The target is the flavodoxin-like domain-containing protein from Bacteroidales bacterium, and the binder is an 80-residue minibinder.

Target sequence: MVGEFRVGRKQIINIINMKTAIIYYSKKGTTQKVAKIISEKLNSEEDLINLKQNTPLDISSYDRIIIGTPIYAGNSSKKVKKFITANQHHLLKKEIGLYVCGMEKEEEKQREELERAYPKELIDKAKSKQFLGGEFLFENMNFFERMIIKKIAKTDKSISALNHQNIDRFIQDISL
Starting binder sequence: EEEDDDDDDDDDADGGGLRARRRRARRIVVRLIREDPDLDLTSPEVQARIARLVKPVFDSDKQLESFMSSFLEVVAMAAQ

A model of the two together, with the target as the first chain:
């Protein structure tokens, strides 16, 4: 065949065969809630894996990895950093999406937190990367935690500040 | 303002003594907060003072480090 072109068929096969994991750390549920929202909006079969509960994880079978971490006072989860360090060689061969969950309101600081959470090589490779907002849910906290939060933050009200526009943008970018 | 002795969502059945020790440590911190309205929990100096105050409650440096890590995570979450 002259014009060896099979791009359309090859792309359809890749879409159908793309196995995805969403790998995250979540203690208070927000980063997990975002993982579930991403999975629902991708409308495909993804494995949702919370690093809080898991030990050694084999990612060799996945074509796409989405990674999520909470940000507390500018710092990402140590469990997510350890997972990335242990698997960076494999991750650099895969399609990558990256997200962070946090309460930072300034866009430039949000960008800095995202870029600090992940190695530069993954940031540069990522097909989608976003600051997706966060939550501050008192109902998920015990009395001791609430007292500390009230002392520092001077608030007794739960806040849900998920950035649904950025979540939609994340989904759009990773789907193309 | 109400104290709740049963407000502990950590289920540490392996260390019934550890659960009691963590509760004692929490009470020390709560008392410190109540006694000093201007206490800055985000200050590294205050955090080190807290570590020293709760250290005698625990049997090992590992237990102390676990408690302090959990405490500091909440402080960091609240300070953002």
């Amino acid at each position: 065949m002259v014009g060896e072109f099979r791009v359309g068929r090859k792309q359809i096969i890749n879409i159908i065969n793309m196995k995805t994991a969403i790998i995250y750390y979540s203690k208070k549920g927000t980063t997990q809630k975002v993982a579930k929202i991403i999975s629902e909006k991708l409308n495909s079969e993804e494995d949702l894996i919370n690093l809080k509960q898991n030990t050694p994880l084999d990612i060799s079978s996945y074509d796409r990895i989405i990674i999520g971490t909470p940000i507390y006072a500018g710092n990402s989860s140590k469990k997510v950093k350890k997972f990335i360090t242990a698997n960076q060689h494999h991750l650099l061969k895969k399609e990558i999406g990256l997200y962070v969950c946090g309460m930072e309101k300034e866009e430039e600081k949000q960008r800095e937190e995202l870029e600090r959470a992940y190695p530069k090589e993954l940031i540069d490779k990522a097909k989608s990367k976003q600051f997706l907002g966060g939550e501050f849910l008192f109902e998920n906290m015990n009395f001791f935690e609430r007292m500390i939060i009230k002392k520092i933050a001077k608030t007794d009200k739960s806040i849900s500040a998920l950035n649904h526009q950025n979540i939609d943008r994340f989904i759009q970018d990773i789907s193309l | 303002e109400e104290e709740d002795d049963d407000d502990d969502d950590d289920d540490d059945a392996d260390g019934g003594g550890l659960r009691a020790r963590r509760r004692r440590a929490r009470r020390i911190v709560v008392r410190l907060i109540r006694e000093d309205p201007d206490l800055d929990l985000t200050s590294p100096e205050v955090q080190a003072r807290i570590a020293r105050l709760v250290k005698p409650v625990f049997d090992s440096d590992k237990q102390l480090e676990s408690f302090m890590s959990s405490f500091l995570e909440v402080v960091a979450m609240a300070a953002q």

Every structure and binding effect described here is a computer prediction; none has been measured in a laboratory.

## Design 1: A76F/M77F

Ala76 and Met77 sit side by side on the binder's last helix. Ala76 packs on the target's Tyr72, while Met77 reaches Tyr72, Phe136 and Met141. What would two phenylalanines do here?

The double mutant is expected to hurt binding. Phe76 now lies against the target's Ala73 instead of Tyr72. Phe77 keeps Tyr72 and Phe136 and adds Met103, but loses Met141. Elsewhere, the binder's Thr42 lets go of the target's Ile152. Perhaps two large rings are too bulky for this spot, though the pair can't be separated. The starting design stays the running best.

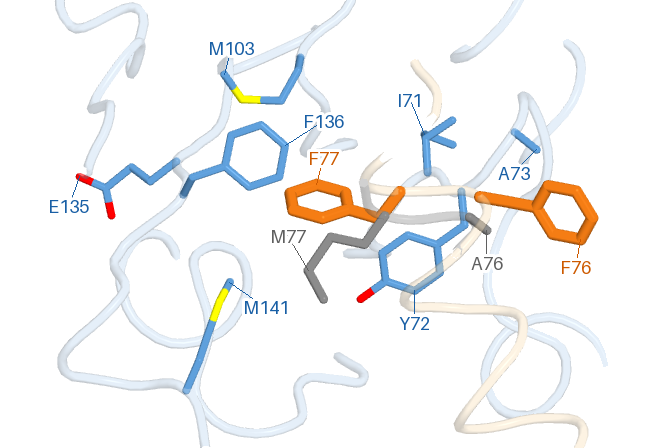
A76F/M77F near the target's Tyr72, Ala73, Met103 and Phe136, with the old side chains in gray, the new ones in orange and the target's residues in blue. These views use one predicted model apiece and draw its polar contacts as dashes; a bond that most other predictions lack is treated as absent in the text.

## Design 2: E73Q

Glu73, on the same helix, also packs on the target's Tyr72. Glutamine has nearly the same shape but no charge. Does the charge matter?

By the score, this design is inferior to the running best, which stays unchanged. Gln73 still packs on Tyr72, so that contact doesn't explain the drop. A likely reason is the lost negative charge, since the target's Lys27 is close by.

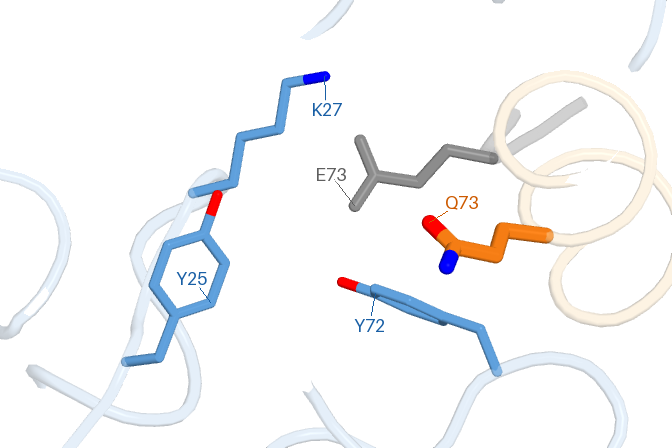
E73Q beside the target's Tyr25, Lys27 and Tyr72.

## Design 3: E3Q

Glu3 lies in the loop at the start of the binder, only just within reach of the target's Phe143. What follows if it, too, swaps its charge for a neutral amide?

The predicted binding is essentially unchanged, and the mutation is not carried forward. Gln3 is as loosely placed near Phe143 as Glu3 was. A side chain that makes so little contact probably has little to lose.

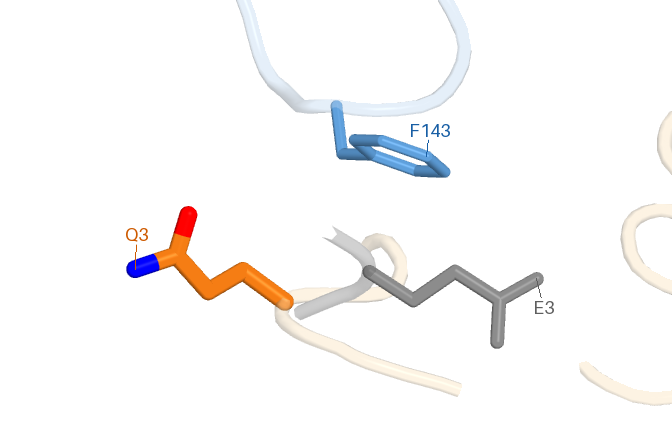
E3Q near the target's Phe143, with the old binder laid onto the new pose.

## Design 4: Q80F

Gln80 is the binder's last residue, in a loop after the final helix, and it packs on the target's Tyr72 and Met103. How would an aromatic ring fare in place of this polar side chain?

This design is more likely to bind, by the model, and becomes the running best. Phe80 gives up Tyr72 but keeps Met103, and at the other end of the chain the binder's Asp4 now packs on the target's Phe143. The likely reason is that a greasy ring suits a neighbor like methionine better than an amide does.

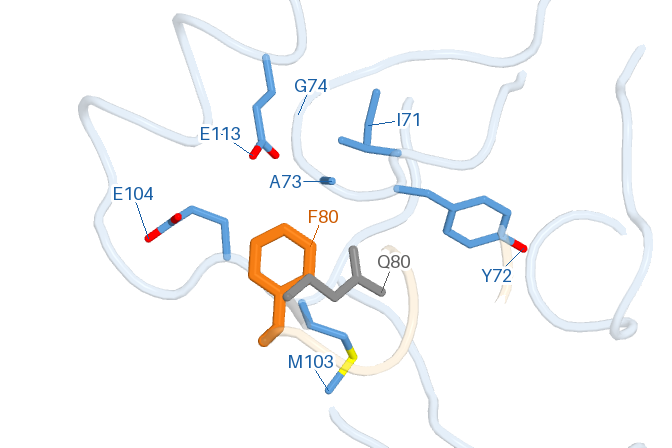
Q80F near the target's Tyr72, Ala73 and Met103.

## Design 5: G15S/D38G

Both of these residues are in binder loops. Gly15 has no lasting contact with the target, and Asp38 only grazes the target's Lys151. Can changes this far from the core of the interface matter?

The pair is predicted to strengthen binding, so both mutations are kept in the new running best. Ser15 still touches nothing on the target, and Gly38 is no closer to Lys151 than Asp38 was. The one shift is at the start of the chain, where Glu3 replaces Asp4 against the target's Phe143. These contacts don't really explain the gain, nor do they show which mutation brings it.

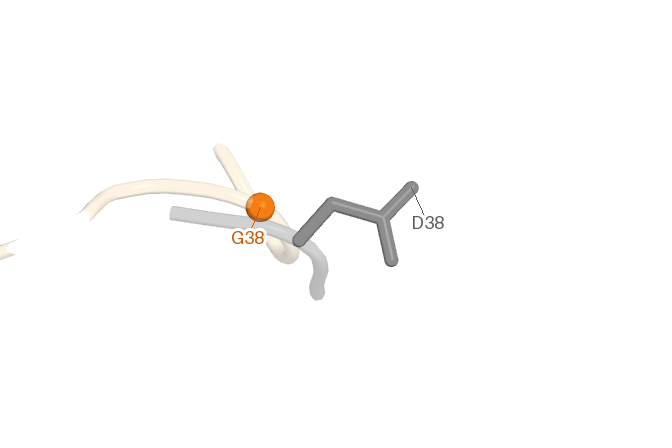
D38G in its binder loop, with no target residue close enough to be drawn.

## Design 6: E3Q/E45A

Glu3 now packs on the target's Phe143, unlike when it was first mutated. Glu45, on the binder's third helix, has no steady contact with the target. What happens when both lose their charge?

The double mutant is expected to be a weaker binder, and the running best stands. Gln3 makes only slight contact with Phe143, while Ala45 remains away from the target. The weakened contact at position 3 may contribute, but this design alone can't divide the blame.

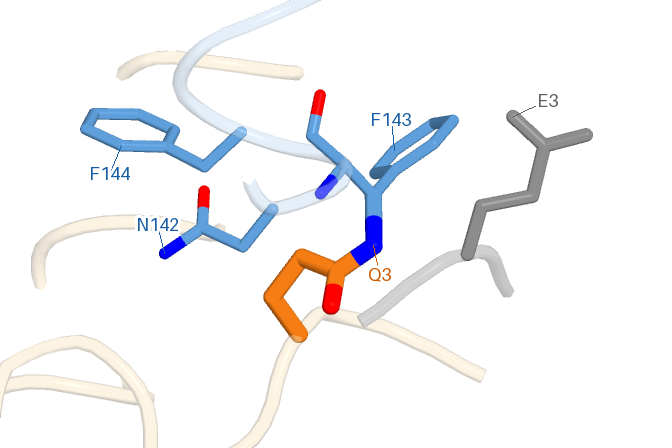
E3Q near the target's Asn142, Phe143 and Phe144, with the old binder laid onto the new pose.

## Design 7: L41M/V75Y

Leu41, in a binder loop, packs on the target's Ile148, Lys151 and Ile152. Val75, on the last helix, shares Ile152 with it. Could a more flexible side chain and a much larger one fill the same space?

This design is far inferior by the score and is set aside. The model offers no trustworthy pose for it, so there are no new contacts to read. Tyrosine's extra size and its hydroxyl may be a poor match for this greasy patch, but the effects of the two mutations remain tangled.

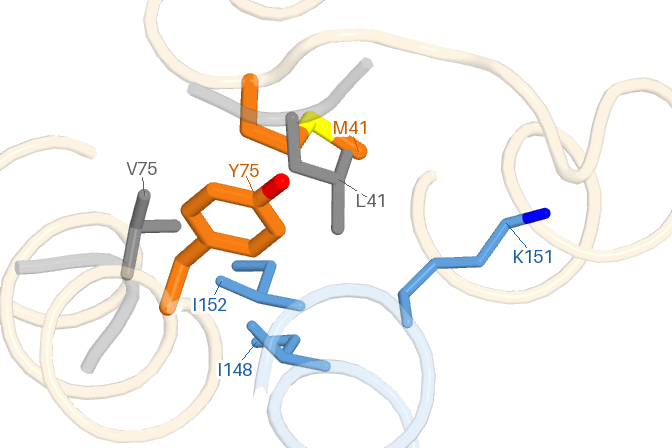
L41M/V75Y near the target's Ile148, Lys151 and Ile152, with the variant laid onto the earlier design's pose.

## Design 8: E45A

Here Glu45 is changed alone. It still has no steady partner on the target, so is it free to become alanine?

Binding is predicted to weaken, and Glu45 stays. Ala45 makes no contact either, yet the binder's Asp10 gains a salt bridge with the target's Lys27. That new salt bridge evidently doesn't make up for the change. Since nothing at the interface accounts for the loss, the cause may lie within the binder itself.

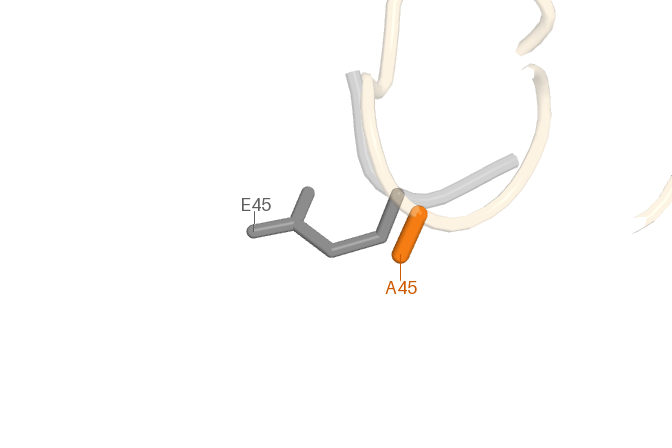
E45A on the binder's third helix, with no target residue close enough to be drawn.

## Design 9: F80V

In the running best, Phe80 packs on the target's Met103, Phe136 and Ile159. Valine is also greasy, but smaller and without a ring. Is being greasy enough?

The mutation is expected to hurt binding badly, and Phe80 is retained. Val80 still meets Met103 and Phe136 but no longer reaches Ile159. Its smaller size probably leaves part of this surface uncovered.

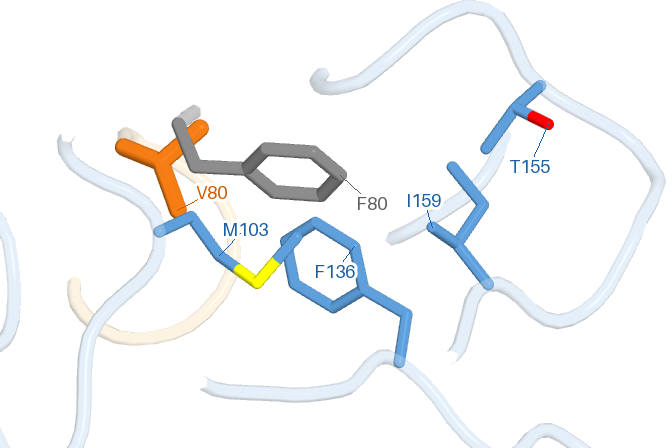
F80V near the target's Met103, Phe136, Thr155 and Ile159.

## Design 10: R26N/E73R

Arg26, on the binder's second helix, packs on the target's Phe144. Glu73 packs on Tyr72 and now also forms a salt bridge with the target's Lys27. What if the first is shortened and the second has its charge reversed?

By the model, this design is much less likely to bind, and the running best is unchanged. No reliable pose emerges, so the new contacts are unknown. Arginine at position 73 would put a positive charge near a lysine, a plausible source of repulsion, but the loss can't be pinned on either mutation alone.

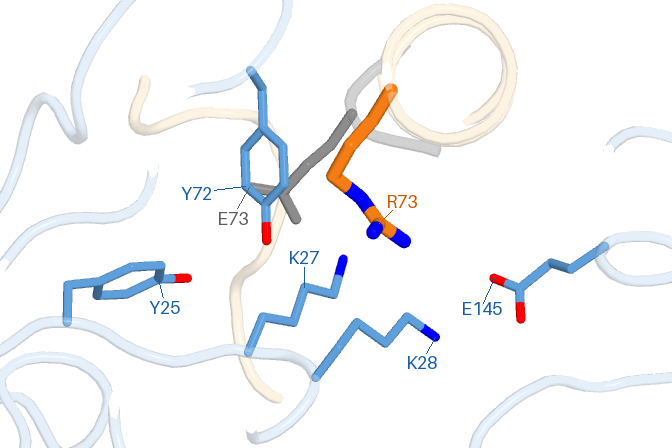
E73R near the target's Tyr25, Lys27, Lys28, Tyr72 and Glu145.

## Design 11: I33Y

Ile33, on the second helix, packs on the target's Lys151. Would a larger aromatic side chain make more of this position?

It is expected to be a much weaker binder, so Ile33 remains. This is despite some apparent gains: Tyr33 packs on the target's Met147 as well as Lys151, and the binder's Ser70 forms a hydrogen bond to the target's Lys27. Meanwhile, the binder's Leu41 loses its contact with Lys151. The bulkier side chain may disturb its surroundings, but the contacts alone don't account for so large a drop.

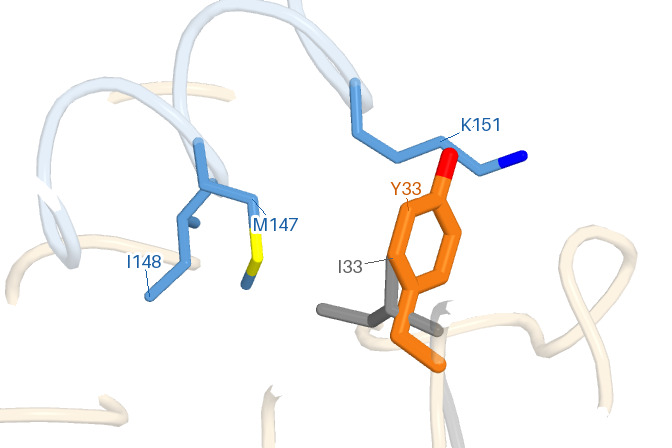
I33Y near the target's Met147, Ile148 and Lys151.

## Design 12: D14L

Asp14 sits in a binder loop, next to the serine introduced earlier, and has no steady contact with the target. What might a greasy side chain change there?

This design is superior by the score and becomes the running best. Leu14 doesn't touch the target either. Nearby, the binder's Asp10 forms a salt bridge with the target's Lys27, though it also comes close to the target's Glu145, which carries the same charge. The salt bridge may help, but it also appeared in the weaker E45A design, so it is not a full explanation.

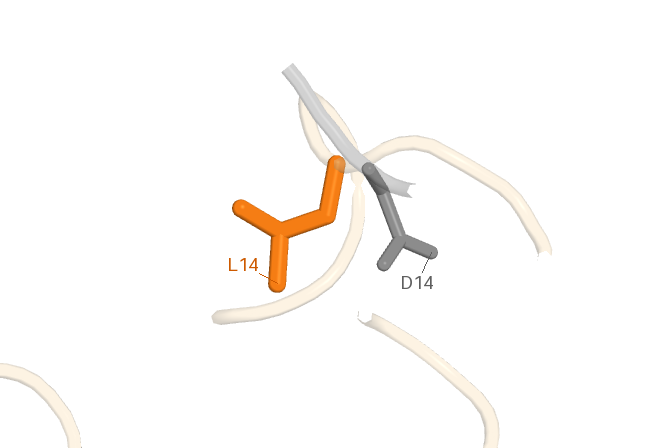
D14L in its binder loop, with no target residue close enough to be drawn.

## Design 13: E3Q

Glu3 packs on the target's Phe143 in this new background. Does removing its charge, with nothing else altered, make a difference now?

The mutation is predicted to weaken binding, and Glu3 is kept. Gln3 has no steady contact with the target, and Asp10 is no longer close to the target's Glu145. Losing the Phe143 contact is the likely reason: the same mutation was neutral when that contact was marginal.

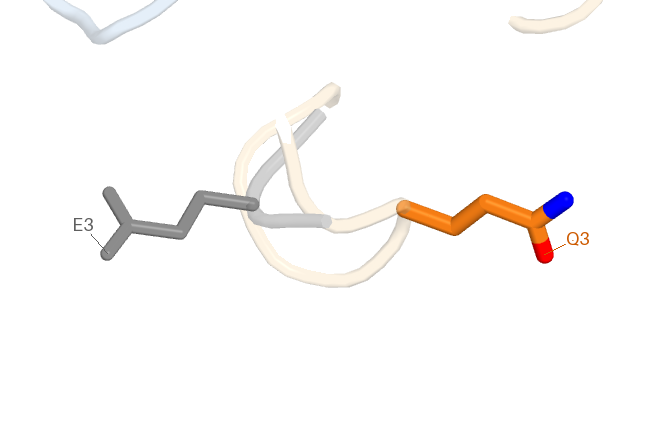
E3Q with the old binder laid onto the new pose, and no target residue close enough to be drawn.

## Design 14: E45A

Glu45 is still out of the target's reach. With Leu14 in place, is alanine tolerated?

Again the design is expected to be a weaker binder, and the running best holds. No contact with the target changes, so the interface offers no explanation. A role for Glu45 in the binder's own fold is possible but not shown.

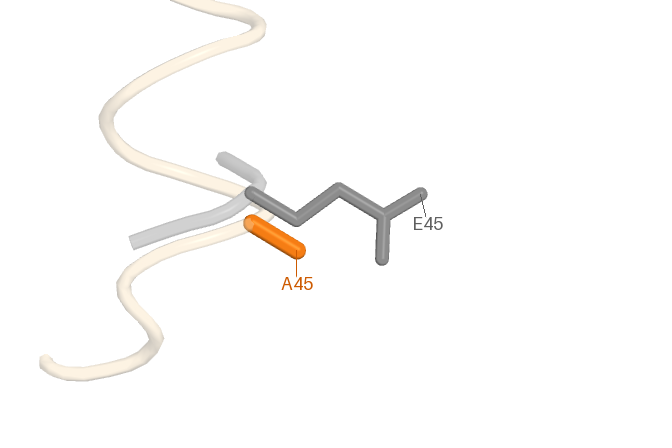
E45A in the later background, with no target residue close enough to be drawn.

## Design 15: L39Q

Leu39 lies in the loop after the second helix, at the fringe of the target's Lys151. Can a polar side chain take its place?

By the score, the mutant is inferior, and Leu39 stays. Gln39 has the same faint contact with Lys151. Asp10 moves away from the target's Glu145, which should ease repulsion, but Phe80 loses the target's Ile159. That lost greasy contact may contribute, as it may have in F80V.

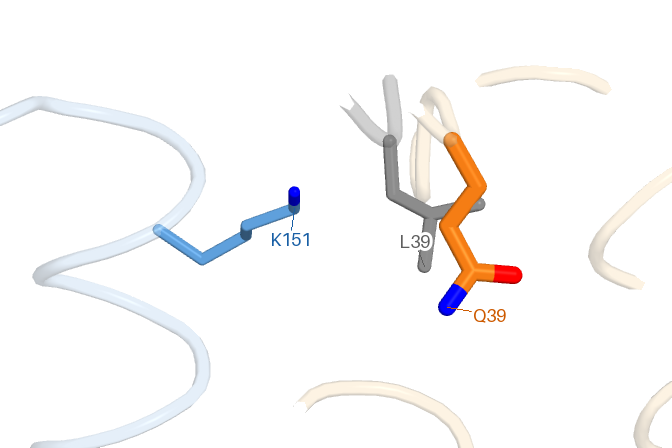
L39Q beside the target's Lys151.

## The best design

The overall best is the design that carries Q80F, G15S, D38G and D14L. It is predicted to be a far stronger binder than the starting design.

Final binder sequence: EEEDDDDDDDDDALSGGLRARRRRARRIVVRLIREDPGLDLTSPEVQARIARLVKPVFDSDKQLESFMSSFLEVVAMAAF

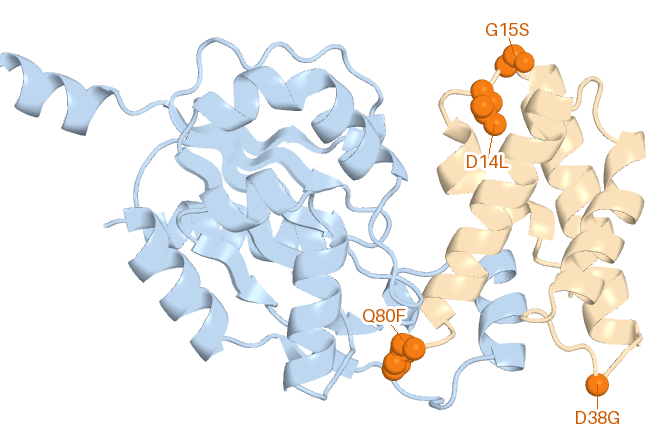
The whole final complex, with the target in pale blue, the binder in pale orange and the side chains that differ from the start as orange spheres.

## What this target wants from a binder

The predictions favor a greasy core. Val29, Val30 and Ile33 on the binder's second helix, Leu41 in the loop, and Phe71, Val74 and Val75 on the last helix cover the target's surface around Phe144, Met147, Ile148 and Ile152. Bulk is risky here: I33Y is predicted to be much worse, and L41M/V75Y and A76F/M77F also lose, though their parts were never tested separately.

At position 80, the predictions favor a large aromatic side chain against the target's Met103, Phe136 and Ile159. Glutamine and valine both do worse.

Near the target's Lys27, they favor negative charge. Glu73 does better than neutral glutamine, and the design with arginine there falls far behind, although it also carried R26N. Glu3 is worth keeping once it packs on the target's Phe143.

Finally, residues without target contacts still deserve care. E45A is predicted to hurt each time, while D14L helps, and the contacts fully explain neither.